Q: A lone tryptophan stands out at this site on the target, a DUF433 domain-containing protein. The binder is an 85-residue minibinder.

Target: MSSYRDRITLEPGKRGGKPCIRGLRITVYDVLDWLASGMSTEEIIEDFPQLTSEDIQAALAYAADRERHTAWVRAA

Starting binder: MSELQKRVVETLGEIESYFVRTLNGVTFFDFRYKNFHVNVLEKKGKYFYYIDKNFGYKQLAEEEAKSLDEFLESLKKQLEILENQ

Predicted starting complex, target first:
């Protein structure tokens, strides 16, 4: 679970400040979009050989963390 | 981090949803304001915002500031401009 913190990076000016994989220009959302389109882990890595299965797991772990910890603010 | 959140909410009023984390020395505060997605980063006392609409593919505005007060004023002004388009 916490292993995504070593693989997900934030850099001002890169991809609109979105979380990326290890400083690459691949965002967490790119990985999620590919998975949602029906690509397997193996297919993603074939297309993007700089990625590892651990990177894809980190993107999923980030998404799960975000889903569980997104909070609401209501004035009234 | 909590202070930045408080200041943003004070400046904009209500925001709908948000997510906050610190990774590699960068604080990431991502929220929705009306029809906009706003991504705020803080690194080493500098503040950055990136505004997009809905899906997040088209960046509408960005800014860097060294003062939180100037940053918040810029963010509010830019959102008002975009809202009126």
């Amino acid at each position: 679970m916490s292993s995504y913190r070593d693989r997900i990076t934030l850099e001002p000016g890169k991809r609109g400040g979105k979380p990326c994989i290890r400083g690459l220009r691949i965002t967490v959302y790119d990985v999620l979009d590919w998975l949602a389109s029906g690509m397997s882990t193996e297919e993603i890595i074939e297309d993007f050989p700089q990625l590892t299965s651990e990177d894809i797991q980190a993107a999923l772990a980030y998404a799960a963390d975000r889903e569980r910890h997104t909070a609401w603010v209501r004035a009234a | 981090m909590s202070e930045l959140q408080k200041r943003v909410v004070e400046t904009l009023g209500e925001i709908e949803s948000y997510f906050v984390r610190t990774l590699n020395g960068v604080t990431f505060f991502d929220f929705r304001y009306k029809n906009f997605h706003v991504n705020v980063l803080e690194k080493k006392g500098k503040y950055f915002y990136y505004i997009d609409k809905n899906f997040g593919y088209k960046q509408l505005a960005e800014e860097e500031a060294k003062s939180l007060d100037e940053f918040l004023e810029s963010l509010k002004k830019q959102l008002e401009i975009l809202e009126n388009q």

How do they meet?

A: The binder's sheet lies against target loops and a helix, with its first strand pairing to the target's tail. All structures and binding effects here are inferred by computation, not observed. Each trial makes substitutions in the template, the best binder so far, and is compared with it.

Q: What comes of R to I at position 21 and D to E at position 30?

A: A predicted gain, and both join the template. Binder position 21 gives up a salt bridge to target D65 and contact with H69 to pack against target Y4. The longer E30 keeps the salt bridge to target R66 and adds packing. Either substitution could be responsible.

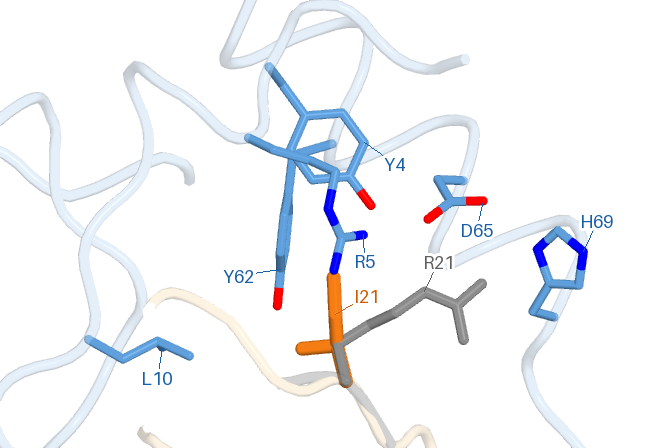
R to I at position 21, old side chain gray and new orange, with target Y4, D65 and H69 in blue. Dashes in these pictures mark polar contacts in a single prediction; only those that persist from model to model count as bonds in the text.

Q: And L to D at position 23 with V to N at position 26?

A: A large predicted loss, with no reliable placement of the binder. Its L23 normally rests against target R5, I8 and L10, and its V26 against L10. Polar replacements probably suit this greasy patch poorly.

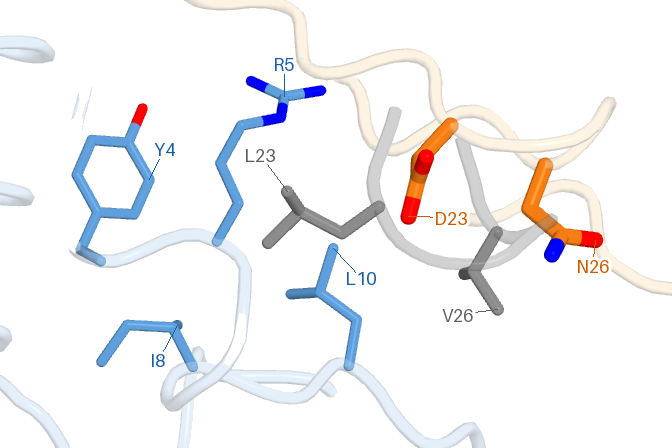
L to D at position 23 and V to N at position 26, overlaid on the template's pose, with target I8 and L10.

Q: What about V to L at position 9 and V to A at position 40?

A: This gives a predicted gain, and both are kept. Neither position, in the first helix and third strand respectively, holds a steady target contact before or after. Binder F55 gains packing against target R66, but the contacts offer no clear explanation.

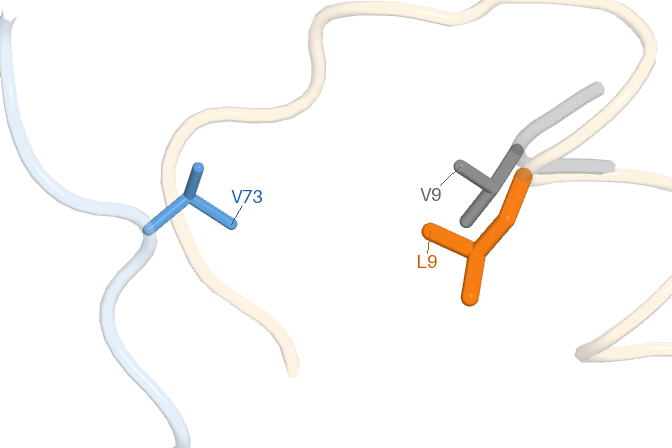
V to L at position 9, with target V73.

Q: F to K at position 19, with F to W at position 55?

A: The predicted loss is large, and the binding arrangement becomes uncertain. Binder F19 had packed against target Y62, R66 and H69, and binder F55 against Y29 and R66. Lysine may be unwelcome beside arginine, or tryptophan too bulky.

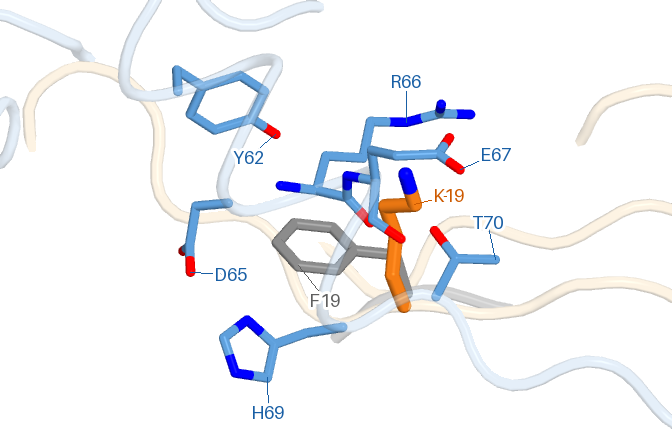
F to K at position 19, overlaid on the template's pose, with target Y62, R66 and H69.

Q: How do N to E at position 24 and F to I at position 48 fare?

A: They bring a predicted loss. The binder's loop residue N24 only grazes target R5 and I8, and glutamate finds no lasting partner. Binder I48 still meets target P12, though perhaps less snugly than an aromatic ring.

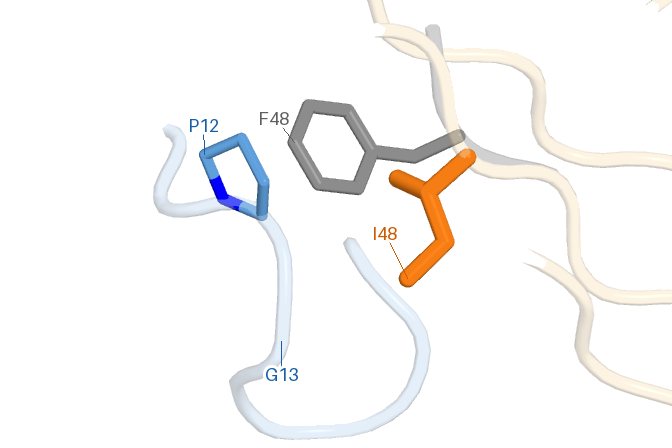
F to I at position 48, with target P12 and G13.

Q: What of E to F at position 30, K to L at position 43 and F to I at position 55?

A: A large predicted loss, leaving no dependable pose. The old side chains touched target R66, P12 and Y29. Phenylalanine cannot replace the salt bridge to R66, a plausible cause that this trial does not isolate.

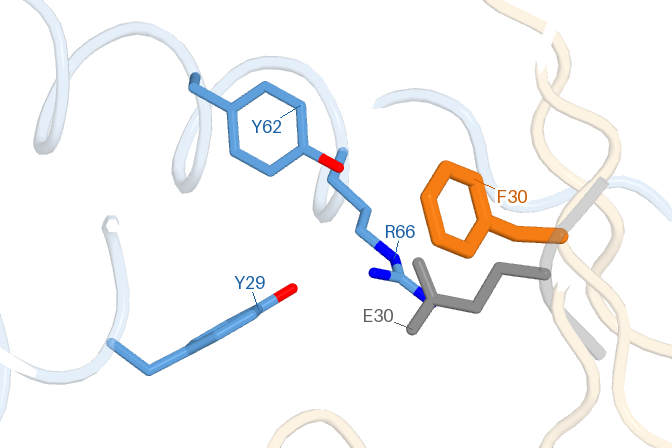
E to F at position 30, with target Y29, Y62 and R66.

Q: E to S at position 16, with E to N at position 30?

A: The result is a predicted loss. Binder S16 keeps the backbone hydrogen bond to target V73 but loses packing against W72. Binder N30 offers target R66 a hydrogen bond, probably a poor exchange for a salt bridge.

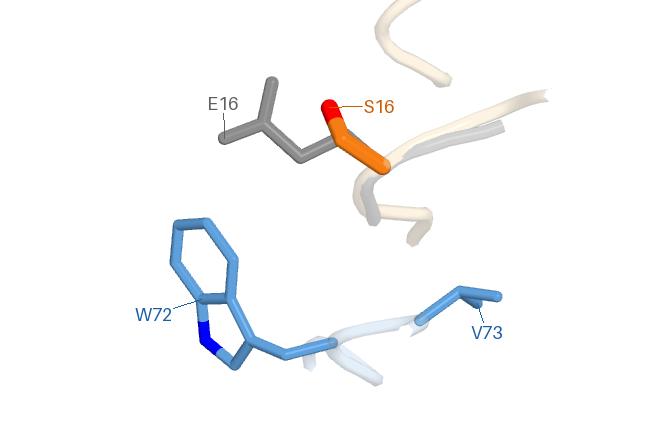
E to S at position 16, with target W72 and V73.

Q: And F to Y at position 19 with E to G at position 30?

A: A large predicted loss follows. Glycine has no side chain to reach target R66. Binder Y19 still meets that arginine but leaves target Y62 and H69 for T70. Contacts with target Y4, P12 and G16 also drop away, suggesting that the sheet shifts.

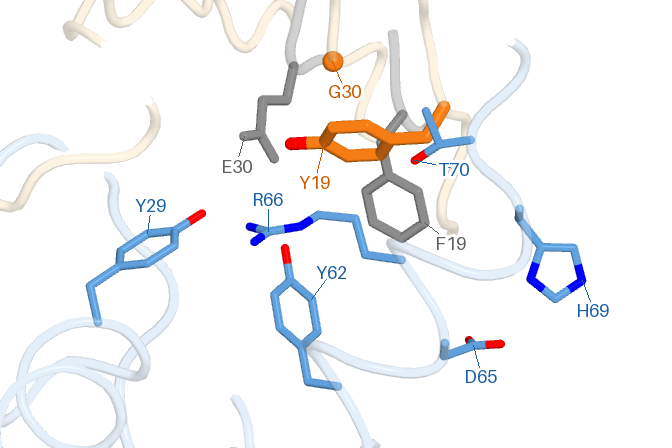
F to Y at position 19 and E to G at position 30, with target Y62, R66 and T70.

Q: What about F to H at position 28 and Y to F at position 49?

A: That is a predicted loss. Binder H28 still touches target L10, but a polar ring probably suits leucine less well, and binder F19 loses target Y62. Position 49 has no steady target contact either way.

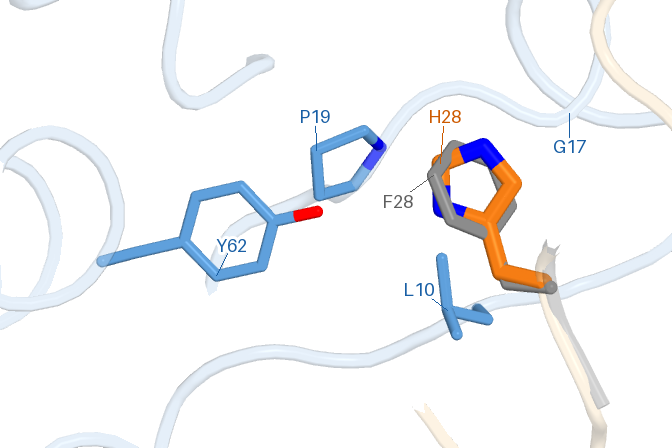
F to H at position 28, with target L10 and P19.

Q: And F to H at position 28 paired with A to I at position 61?

A: Here the predicted loss is large. Histidine again meets target L10, while binder position 61 stays off the interface. Two losses cast suspicion on histidine, though the contacts do not explain their different sizes.

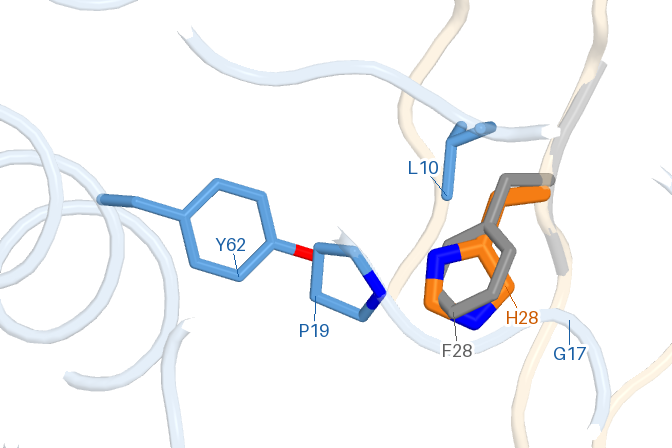
F to H at position 28, with target L10, G17 and Y62.

Q: What follows R to L at position 32, F to Y at position 48 and D to A at position 52?

A: Predicted binding is essentially unchanged, so the template stays. Binder Y48 preserves packing against target P12, and position 32 remains out of contact. Alanine removes a glancing contact with target K18, which gains a hydrogen bond to the backbone of binder G56.

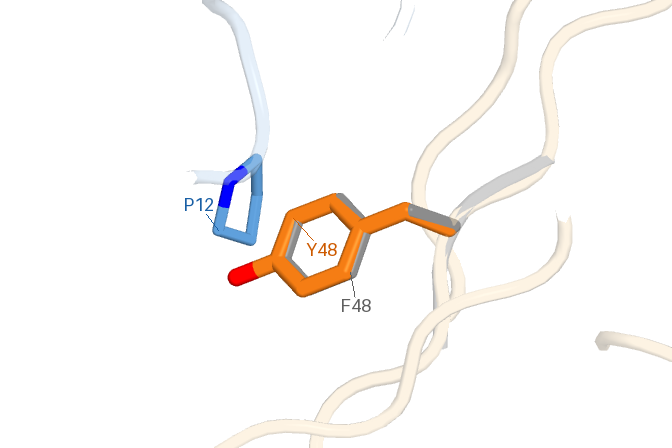
F to Y at position 48, with target P12.

Q: S to N at position 17, with K to W at position 43?

A: A predicted loss. Binder position 17 moves from target W72 to T70 and A71, and binder E16 loses its backbone bond to target V73. Binder W43 retains contact with target P12, so disturbed strand pairing may be the cost.

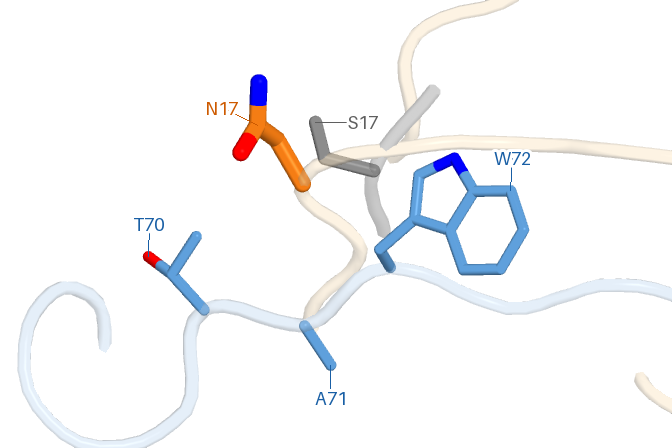
S to N at position 17, with target T70, A71 and W72.

Q: How about E to W at position 16 and F to Y at position 28?

A: The pair yields a predicted loss. Binder W16 keeps packing against target W72 but lacks the backbone bond to V73. Binder Y28 reaches target P19 as well as L10, and binder D52 pairs with target K18, yet these additions apparently do not compensate.

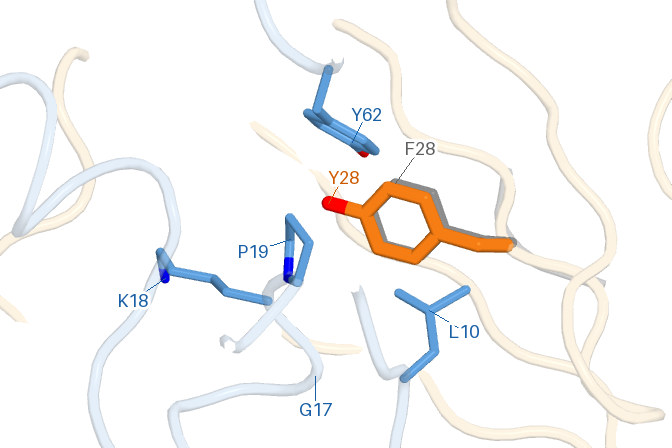
F to Y at position 28, with target L10, K18 and P19.

Q: What of T to W at position 22, F to V at position 28 and E to D at position 30?

A: Together they cause a large predicted loss. The backbone bond to target R5, packing against L10 and salt bridge to R66 all survive, but aspartate no longer packs along that arginine. Shorter side chains at binder positions 28 and 30 may leave gaps, or tryptophan may fit badly.

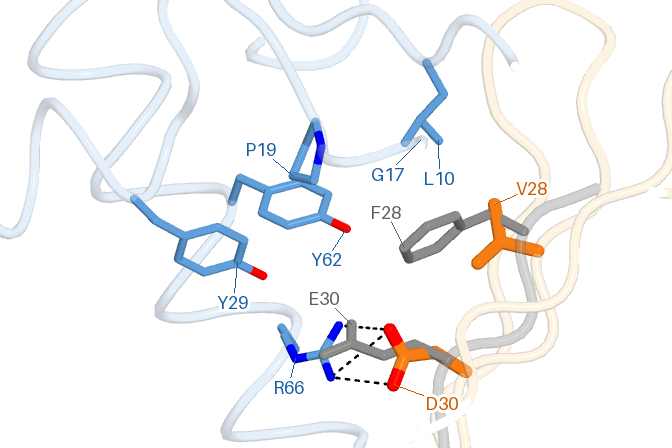
F to V at position 28 and E to D at position 30, with target L10 and R66.

Q: And G to P at position 13, F to Y at position 48 and F to I at position 55?

A: A predicted gain, and all three enter the template. Binder Y48 stays against target P12, and binder D52 gains a salt bridge to target K18. The new proline makes no steady contact but might stiffen its loop; no substitution earns sole credit. Binder I55 keeps target Y29 and releases R66, so that contact, also absent in several losing trials, seems dispensable.

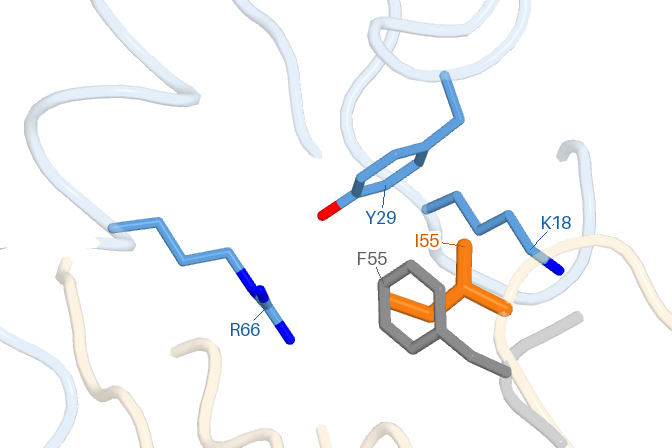
F to I at position 55, with target K18, Y29 and R66.

Q: Y to Q at position 18, with T to Y at position 22?

A: This trial shows a predicted loss. Both positions keep their backbone hydrogen bonds, but glutamine loses the ring's packing against target A71 and V73, a likely cost. Binder I21 also moves from target Y4 to L10.

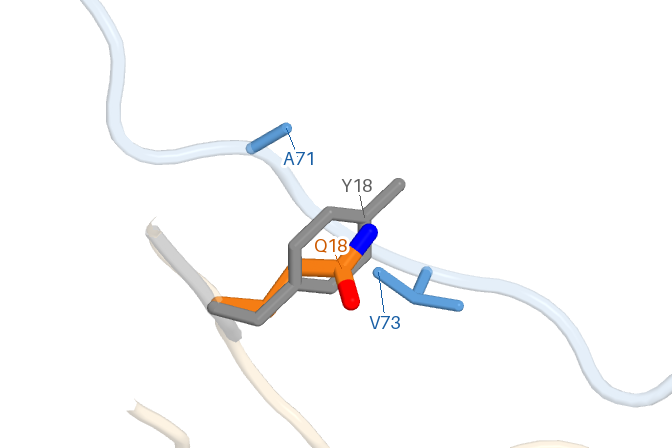
Y to Q at position 18, with target A71 and V73.

Q: What about V to I at position 8 and V to S at position 20?

A: The prediction stays about level, and neither is kept. Both positions lack steady target contacts before and after.

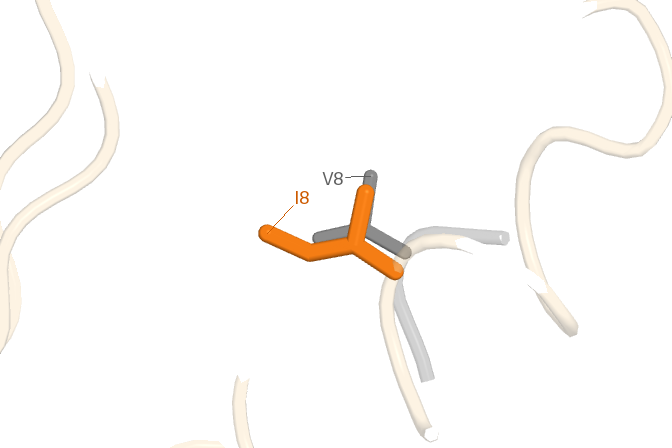
V to I at position 8, with no target residue near enough to draw.

Q: And V to K at position 26 with Y to I at position 48?

A: They produce a large predicted loss. Binder K26 brings a charge against the nonpolar target residues L10 and P12, while binder I48 only brushes that proline. Both may contribute, consistent with the earlier losses involving these positions.

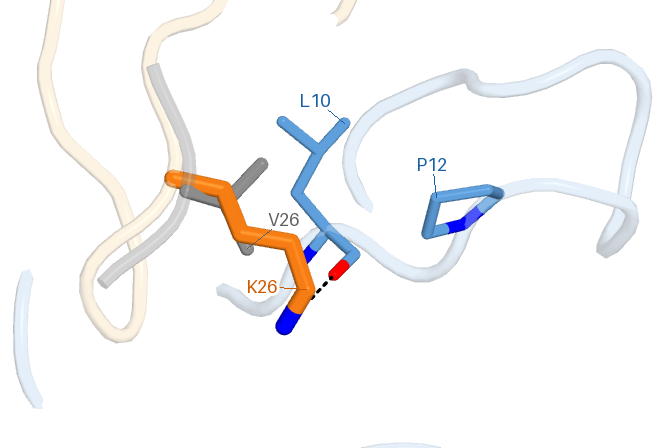
V to K at position 26, with target L10 and P12.

Q: What comes of E to L at position 16, Y to A at position 18 and Y to K at position 50?

A: A large predicted loss, with no trustworthy bound arrangement. Binder E16 and Y18 had paired with target V73 and A71, while binder Y50 hydrogen-bonded to target G13 and lay against G16 and G17. Removing both rings probably loosens two separate patches.

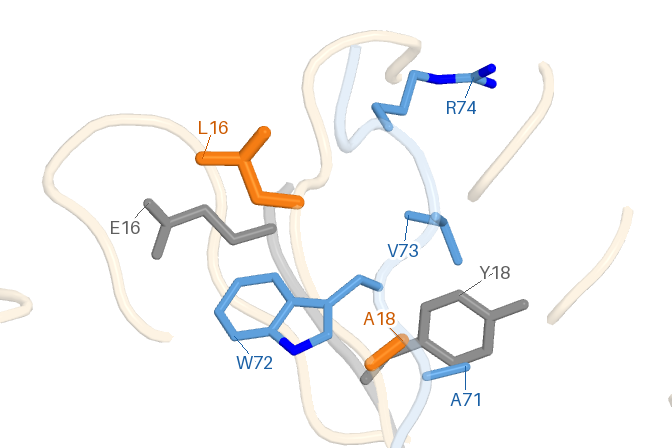
Y to A at position 18 and E to L at position 16, with target A71, W72 and V73.

Q: Which design is best overall?

A: The template carrying L9, P13, I21, E30, A40, Y48 and I55. It shows a large predicted gain over the start, with a confidently modelled interface.

Final binder: MSELQKRVLETLPEIESYFVITLNGVTFFEFRYKNFHVNALEKKGKYYYYIDKNIGYKQLAEEEAKSLDEFLESLKKQLEILENQ

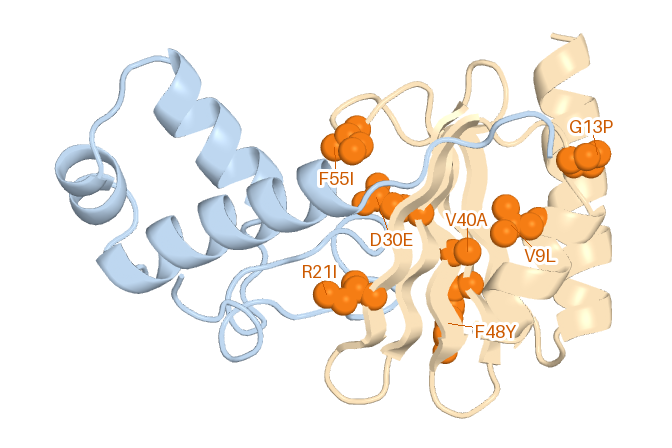
The final complex, target pale blue and binder pale orange, with side chains that differ from the start as orange spheres.

Q: What does this target want from a binder?

A: The predictions favor a strand whose backbone, at binder positions 16 and 18, pairs with target V73 and A71, covered by a ring at 18. At the target helix they favor binder F19 against Y62, R66 and H69, with binder E30 supplying both charge and reach toward R66. Around target Y4, I8 and L10 they favor the binder's nonpolar I21, L23, V26 and F28. Target P12 suits phenylalanine or tyrosine at binder position 48, and the neighboring glycines suit binder Y50.

Because substitutions come in groups, these preferences are inferences. The predictions argue against polar groups facing target L10, removing the acid at binder position 30, stripping the rings at 18, 19, 28, 48 or 50, and disturbing the strand pairing.